An antibody Fv against an Asgard NrdH-redoxin

The starting design is an antibody Fv of 241 residues that sits against NrdH-redoxin from the Asgard group, with its third heavy-chain loop, CDR-H3, lying along the target's surface loops. The structures and binding effects described here may be plausible, but all are computed and none is measured.

Target sequence: MKVEVYTAPEDPNSDQLKEFLENRGVNYEEKCVVTQPELFDELVGRTGQGSVPACIVEGDIFVGFDSRVKRRLTQALDNNR

Starting design: VH: QVQLVQSGAEVKKPGSSVKVSCKASGGNSNFLMLSWVRQAPGQGLEWMGWIIGGSGRTNYAQKFQGRVIITADESSNTAYMELNSLKSEDTAVYYCAKSELLDDPDQGILDLIAFVIWGQGTMVTVSS VL: DIVLTQTPLSLPVSLGDQASISCRSSQSLVNSNGNNLLHWYLQKPGQSPKLLIYKASNRFSGVPDRFSGSGSGTDFTLKISRVEAEDLGVYFCSQDYSFYNFTFGAGTKLELK

Predicted starting complex, target first:
Amino acid sequence: MKVEVYTAPEDPNSDQLKEFLENRGVNYEEKCVVTQPELFDELVGRTGQGSVPACIVEGDIFVGFDSRVKRRLTQALDNNR
Amino acid sequence: QVQLVQSGAEVKKPGSSVKVSCKASGGNSNFLMLSWVRQAPGQGLEWMGWIIGGSGRTNYAQKFQGRVIITADESSNTAYMELNSLKSEDTAVYYCAKSELLDDPDQGILDLIAFVIWGQGTMVTVSS
Amino acid sequence: DIVLTQTPLSLPVSLGDQASISCRSSQSLVNSNGNNLLHWYLQKPGQSPKLLIYKASNRFSGVPDRFSGSGSGTDFTLKISRVEAEDLGVYFCSQDYSFYNFTFGAGTKLELK
């Protein structure tokens, strides 16, 4: 299962998303858009938005990390076990 | 506290080119997206294009496509805007402006939006 | 292009008046997360523009609470509860809903009667 996470440093929402994935034992590739600005262009190309955090699970796109996104992301992670 | 400091005023002849610099300094001076915006005397604001930090990918407003070139030098934290084939209607103040990741605490999202930090402006006068 | 129509173009006031400025978009500015990507700036004479309000209603850091933004979708309003001399200048709305084509309204000049 390929999981990619676009983040910004010192962003509580990015931190919460990473913690959520780690607590579920999910391996992910972290892509920090502030320390590597070229990843921001990749993010916009894939999501159509200049927004972080973002998570991509086997091509499925999740922007932000609120309770609704958390539910959708949980379902996607469970479906791709 | 990031600051954007632009190069000085320029006087140009029709048909020539101008290249304006914009140096970011202080705080976290790396930028994700920097735009150029101009304002003719007594007129409104006109977005010309943006450049993405790191990648150097640009996007230009249709009106300026083919005449504007926006570049950046990461090692000096300086962006440049070059406008070619100048006409008298290009007489304007040219601003660089940096967008920021601004939070929405209710949605757990940062959006790269707005023109949060502006340079002081560079007057470019095109006269024969 | 997304067209932003500001009304009025000139707004004469007395100090202490309430002022209201409209920005209407040719299409909805609500993104997939429910945010209105419409922002307000003040440009005082001889100065660069400064951000006042982002995402329709959020006051930027250091902006006095007499400024408020409201609206959603296509219709947006900036209000000043009690105009002060330092509030005079030109107000612009902008949108970055279209990531590849940012636009501004034509501006509203707030000036003394």

Binder residues carry the prefix H: for the heavy chain or L: for the light chain, and target residues have no prefix. Numbering is sequential along each chain and follows no antibody scheme.

CDR-H3 pairs its backbone with the target's through hydrogen bonds from H:Gly108 to Phe65, H:Leu110 to Val52 and H:Leu112 to Gly50. Nearby, a target helix presents Pro37, Phe40 and Val44 to H:Leu32 and L:Phe99, while its Asp41 forms a salt bridge with H:Arg57. In CDR-L1, L:Ser32 and L:Asn33 hydrogen-bond to Gln49. Each trial makes one or more swaps in the incumbent, the best design so far, and is compared with it.

Trial 1 makes the swap H:G54D in CDR-H2, and the modelled interface deteriorates. The glycine only grazes Pro37 and Glu38, and the variant cannot be placed reliably on the target. An aspartate might repel Glu38 or strain a turn suited to glycine, but both explanations are conjecture.

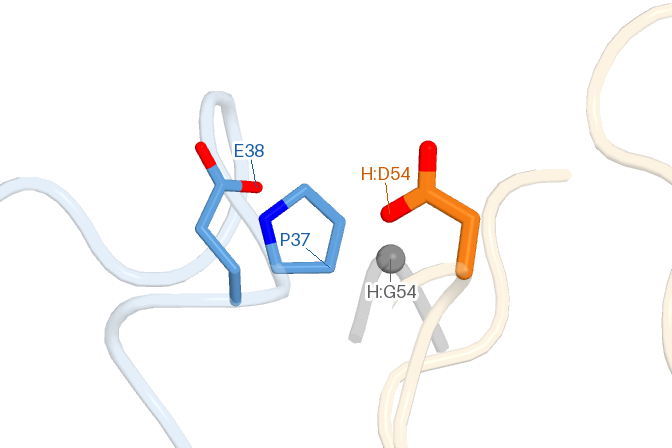
H:G54D beside Pro37 and Glu38, with the old side chain in gray, the new one in orange and target residues in blue. Dashes in these pictures mark polar contacts in a single prediction; the description keeps to bonds found in a majority of the models.

Trial 2 combines H:R57Y, H:L101F and H:L110R, and is computed to be unfavorable. The tyrosine rests against Glu38 and Asp41 but cannot replace the salt bridge. In CDR-H3, H:Phe101 adds Ala8 to the existing Val52 contact, whereas H:Arg110 keeps its backbone bond to Val52 and stops packing against it. Either loss could outweigh the gains.

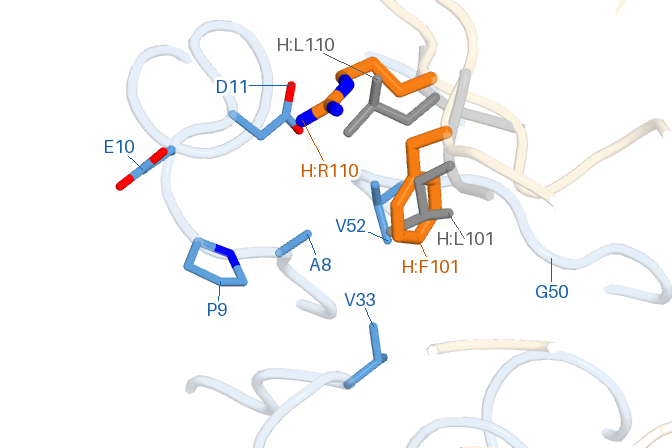
H:L110R and H:L101F among target residues including Ala8, Asp11 and Val52.

With H:D111G and L:F99I in trial 3, the modelled interface deteriorates. The original residues supply a hydrogen bond to Ser51 and aromatic packing from CDR-L3 against Phe40 and Val44. No dependable arrangement emerges for the variant, so the damage cannot be assigned to either swap.

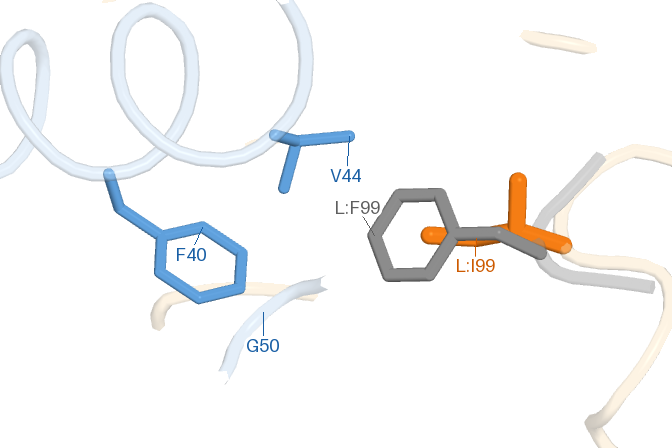
L:F99I with Phe40, Val44 and Gly50.

Trial 4 pairs H:L32P with H:R57K, a combination computed to be unfavorable. The CDR-H1 leucine covers Pro37 and Phe40, and the arginine pairs with Asp41. Proline could distort the loop, and lysine keeps the charge with a shorter reach, but the variant's placement is too uncertain to confirm either idea.

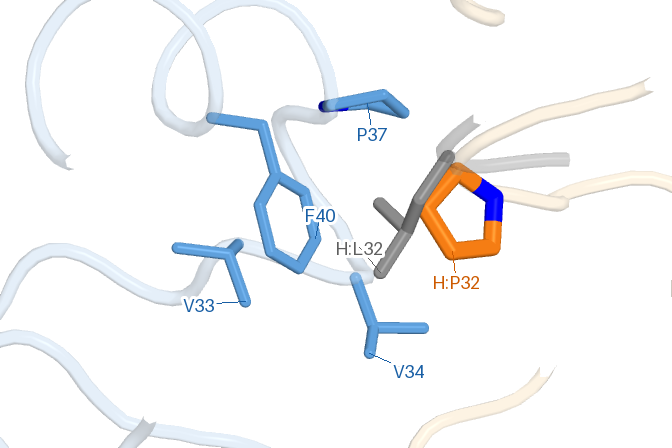
H:L32P near Val33, Val34, Pro37 and Phe40.

Trial 5 introduces H:D111S alone, and the modelled interface improves. Serine hydrogen-bonds to Ser51 as aspartate does, although H:Leu101 slips off Val52. A neutral hydroxyl probably costs less than a carboxylate to withdraw from water, and may better suit a face that carries several acidic residues. This design becomes the incumbent.

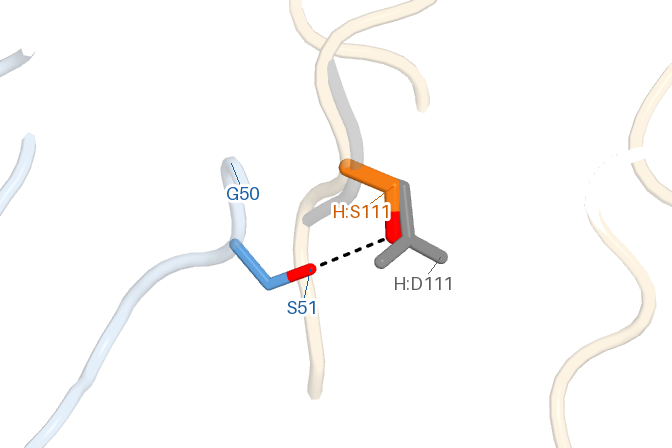
H:D111S next to Gly50 and Ser51.

In trial 6, H:I52L is computed to be favorable and is carried forward. This CDR-H2 isoleucine, which meets Asp41 in the starting design, lies against Pro37 in the incumbent. Leucine packs against Asp41, and H:Ser55 joins it there, while L:Phe99 loses Phe40. Moving the side-chain branch away from the backbone may let the loop fit the helix better.

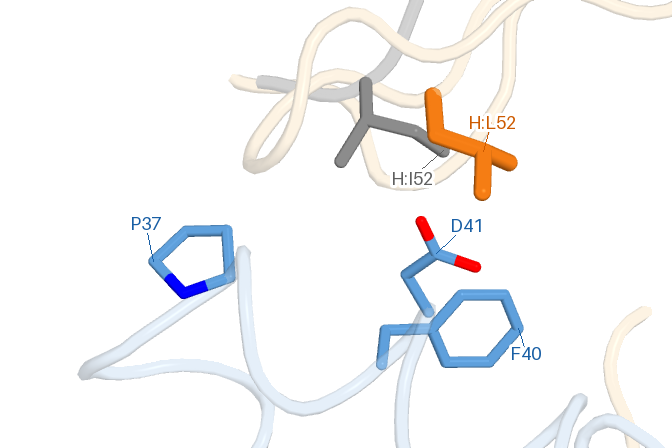
H:I52L with Pro37, Phe40 and Asp41.

Trial 7 brings together H:G54A, H:L110Y and L:F99V, and the modelled interface deteriorates sharply. Alanine stays as peripheral as glycine. The tyrosine keeps the Asp11 contact and the backbone bond but gives up packing against Val52, and the small valine no longer reaches Val44, merely brushing Gly48. These nonpolar losses are the likely causes, in unknown proportion.

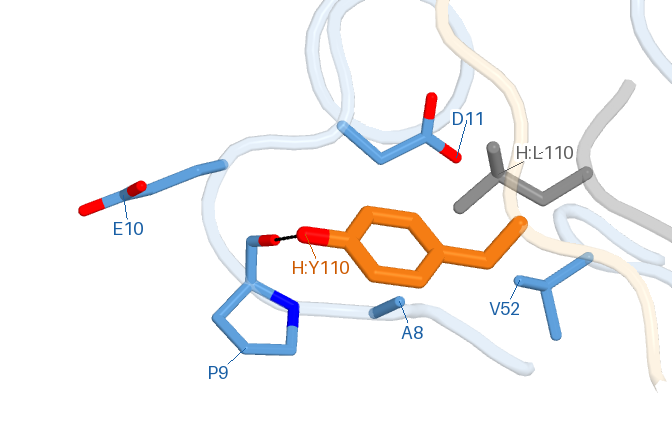
H:L110Y beside Val52 and the stretch from Ala8 to Asp11.

Trial 8 makes H:I109M and L:N33S, and the modelled interface improves greatly. In CDR-H3, isoleucine touches Ser51 and Gly64, whereas methionine lies on Val63 and Gly64. The light-chain serine keeps the hydrogen bond to Gln49 but relinquishes the asparagine's contacts with Val63. Flexible, nonpolar methionine may be the better partner for that valine, though neither swap is tested alone. Both enter the incumbent.

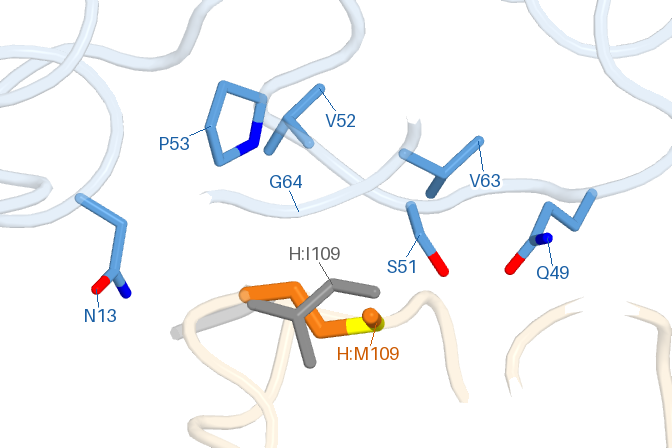
H:I109M among target residues including Ser51, Val63 and Gly64.

The swap L:S33G in trial 9 is computed to be unfavorable. Without the hydroxyl, this position loses its bond to Gln49 and has no lasting contact with the target, and H:Leu112 also stops packing against Gly50. In this setting, nothing appears to compensate.

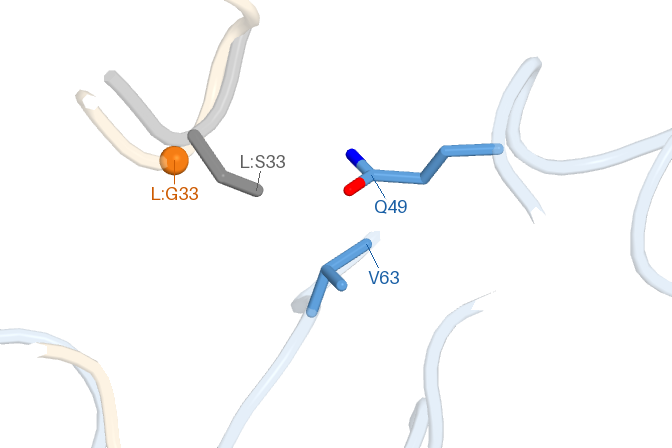
L:S33G near Gln49 and Val63.

Trial 10 combines H:D106E and L:L37M, leaving the modelled interface essentially unchanged. Either acid in CDR-H3 only skims Asp66, and neither leucine nor methionine at the CDR-L1 position holds a contact with the target. The incumbent stays.

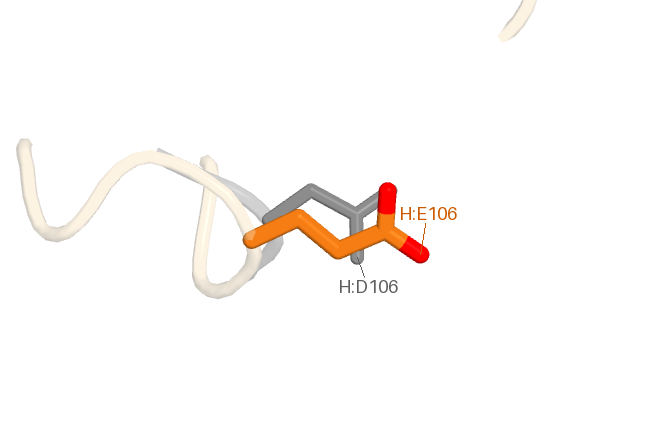
H:D106E, with no target residue close enough to be drawn.

Trial 11 applies H:D106E, L:S33G and L:L37M together, and the modelled interface improves. The glutamate and methionine remain marginal, and both L:Gly33 and L:Asn31 are left without their positions' former hydrogen bonds to Gln49. The gains lie elsewhere: H:Leu32 reaches Val34, H:Gly53 forms a backbone hydrogen bond with Glu38, and H:Ser55 packs against Glu38, as CDR-H2 gives up some contact with Asp41. This suggests a small resettling of the Fv, but local contacts do not explain why the swaps help in combination when they do not in trials 9 and 10. All three are kept.

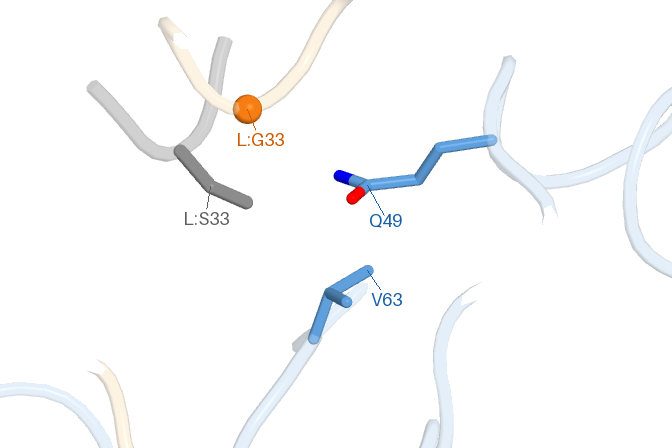
L:S33G in the combined variant, with Gln49 and Val63.

In trial 12, L:G33Y is computed to be unfavorable. Where glycine scarcely meets Gln49, tyrosine lies against Gln49, Ile61 and Val63 and hydrogen-bonds to the backbone of Thr47. However, the newly gained heavy-chain contacts with Val34 and Glu38 disappear. Added bulk at one edge of the interface may unseat the other.

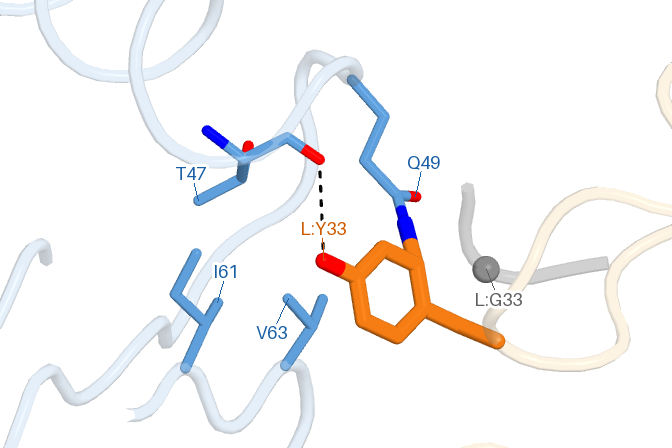
L:G33Y with Thr47, Gln49, Ile61 and Val63.

Trial 13 makes H:L52V, and the modelled interface deteriorates markedly. The incumbent's leucine now packs against Glu38, while valine makes only glancing contact with Pro37 and Asp41. H:Gly53 and H:Ser55 also let go of Glu38, and H:Leu32 shifts from Val34 to Pro37. Valine seems too short, or branched too near the backbone, to support this loop arrangement.

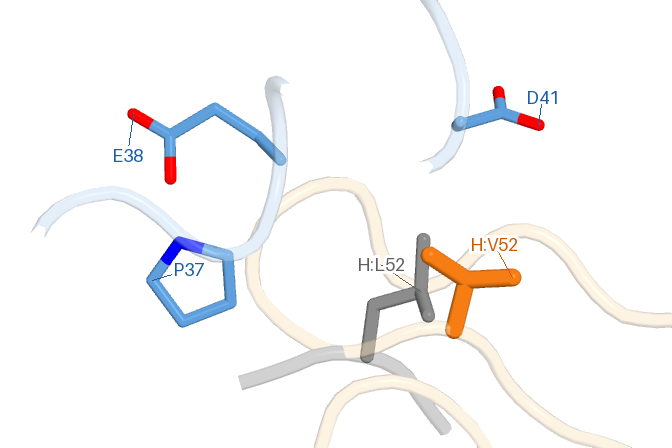
H:L52V beside Pro37, Glu38 and Asp41.

H:L110F, in trial 14, is computed to be strongly unfavorable. Phenylalanine retains the Asp11 contact and the backbone bond, yet loses leucine's packing against Val52, and contacts with Val34 and Glu38 lapse elsewhere. Arginine and tyrosine show the same local loss. Since phenylalanine is also nonpolar, this single swap suggests that leucine's shape matters as well as its hydrophobicity.

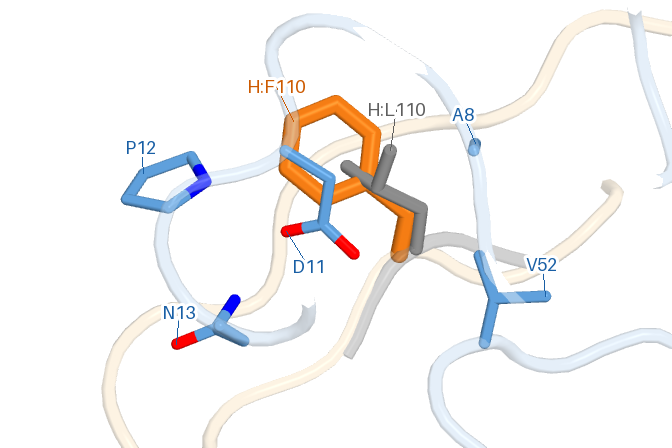
H:L110F among target residues including Asp11, Asn13 and Val52.

Trial 15 restores the starting residue with H:L52I, and the modelled interface deteriorates. Isoleucine turns to Pro37 in place of Glu38, the H:Gly53 backbone bond breaks, and both H:Leu32 and H:Leu101 lose Phe40. The two isomers are the same size, so this result, like trial 6, points to the position of the branch.

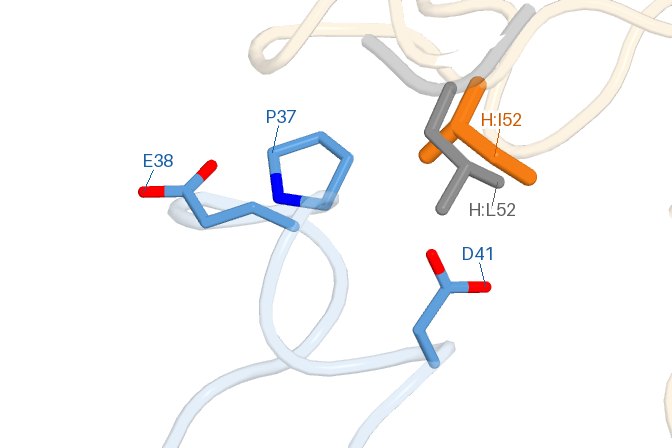
H:L52I with Pro37, Glu38 and Asp41.

In trial 16, H:L112Q is computed to be highly unfavorable. Glutamine preserves the leucine's contacts with Phe40 and Gly50, including the backbone bond, although the other heavy-chain loops lose contacts with Val34 and Glu38. The local contacts alone do not explain the result. A plausible cost is burying a polar amide against the ring of Phe40.

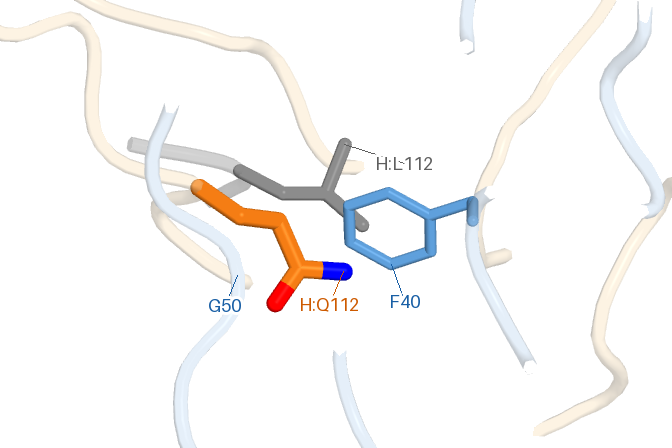
H:L112Q next to Phe40 and Gly50.

With H:R57L in trial 17, the modelled interface deteriorates severely. Leucine hardly reaches Asp41 and cannot form arginine's salt bridge, and contacts with Val34 and Glu38 again fall away. Unlike trials 2 and 4, this one changes the arginine alone, supporting the inference that its long, positively charged side chain anchors CDR-H2 to the helix.

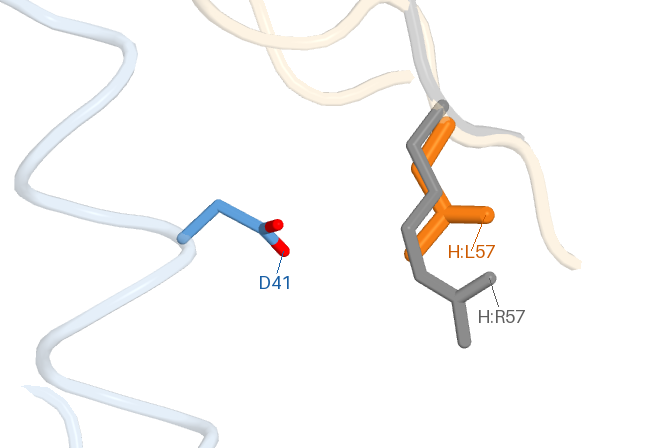
H:R57L at Asp41, with the old binder laid onto the new pose.

Trial 18 alters CDR-H3 with H:L101W, H:M109V and H:L110S, a set computed to be very unfavorable. Tryptophan adds Val33 to its position's contacts with Phe40 and Val52, valine trades Val63 for Ser51, and serine hydrogen-bonds to Asp11 but no longer packs against Val52. H:Asp103 also comes close to the like-charged Asp11, and the H:Gly53 bond is lost. Poorer packing and charge repulsion may both contribute.

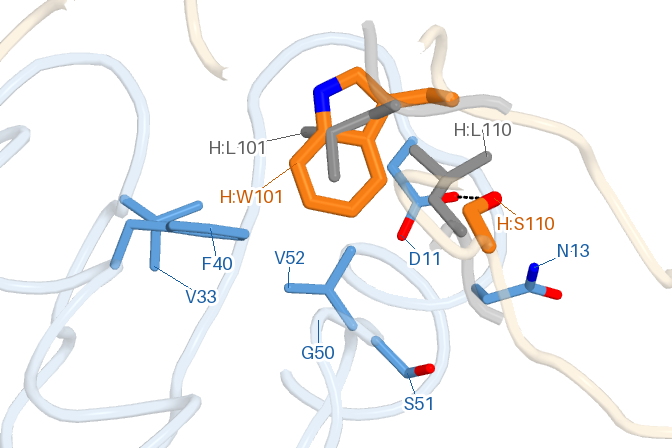
H:L101W and H:L110S among target residues including Asp11, Val33, Phe40 and Val52.

The best design overall is that of trial 11, whose modelled interface is confidently placed and greatly improved over the start. It carries H:I52L, H:D106E, H:I109M, H:D111S, L:N33G and L:L37M.

Final design: VH: QVQLVQSGAEVKKPGSSVKVSCKASGGNSNFLMLSWVRQAPGQGLEWMGWILGGSGRTNYAQKFQGRVIITADESSNTAYMELNSLKSEDTAVYYCAKSELLDDPEQGMLSLIAFVIWGQGTMVTVSS VL: DIVLTQTPLSLPVSLGDQASISCRSSQSLVNSGGNNMLHWYLQKPGQSPKLLIYKASNRFSGVPDRFSGSGSGTDFTLKISRVEAEDLGVYFCSQDYSFYNFTFGAGTKLELK

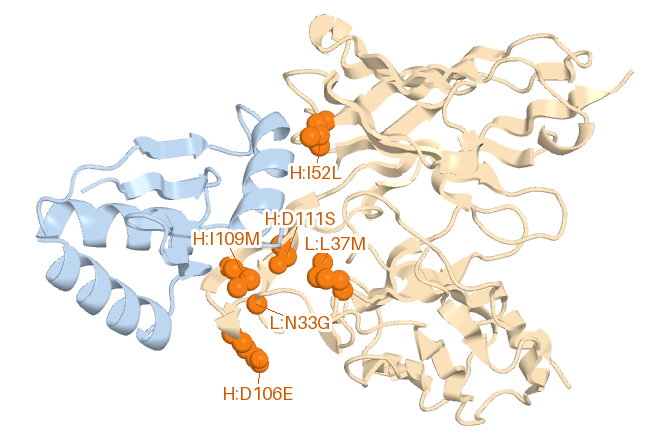
The whole final complex, with the target in pale blue, the binder in pale orange and side chains that differ from the start as orange spheres.

Against this target, the predictions favor a CDR-H3 that pairs its backbone with Gly50, Val52 and Phe65 and covers the neighboring nonpolar surface with aliphatic side chains. H:Leu110 on Val52 and H:Leu112 on Phe40 have the clearest support, along with a small neutral hydrogen-bonding residue, H:Ser111, at Ser51. H:Met109 on Val63, H:Leu32 on Phe40 and the aromatic L:Phe99 on Phe40 and Val44 fit the pattern of nonpolar cover, though their evidence comes from combined swaps. Along the helix, the predictions favor the positive charge of H:Arg57 opposite Asp41, and H:Leu52 in a loop that lies against Glu38. CDR-L1 meets Gln49 with small or polar residues, and whether L:Gly33 does better than serine depends on the accompanying swaps.

The predictions disfavor aromatic or polar replacements for H:Leu110, an amide in place of H:Leu112, beta-branched replacements for H:Leu52, loss of the Asp41 salt bridge, an acid in place of H:Gly54 and a bulky ring in place of L:Gly33. A side chain that gains contacts of its own can still leave the modelled interface worse when the other loops lose theirs.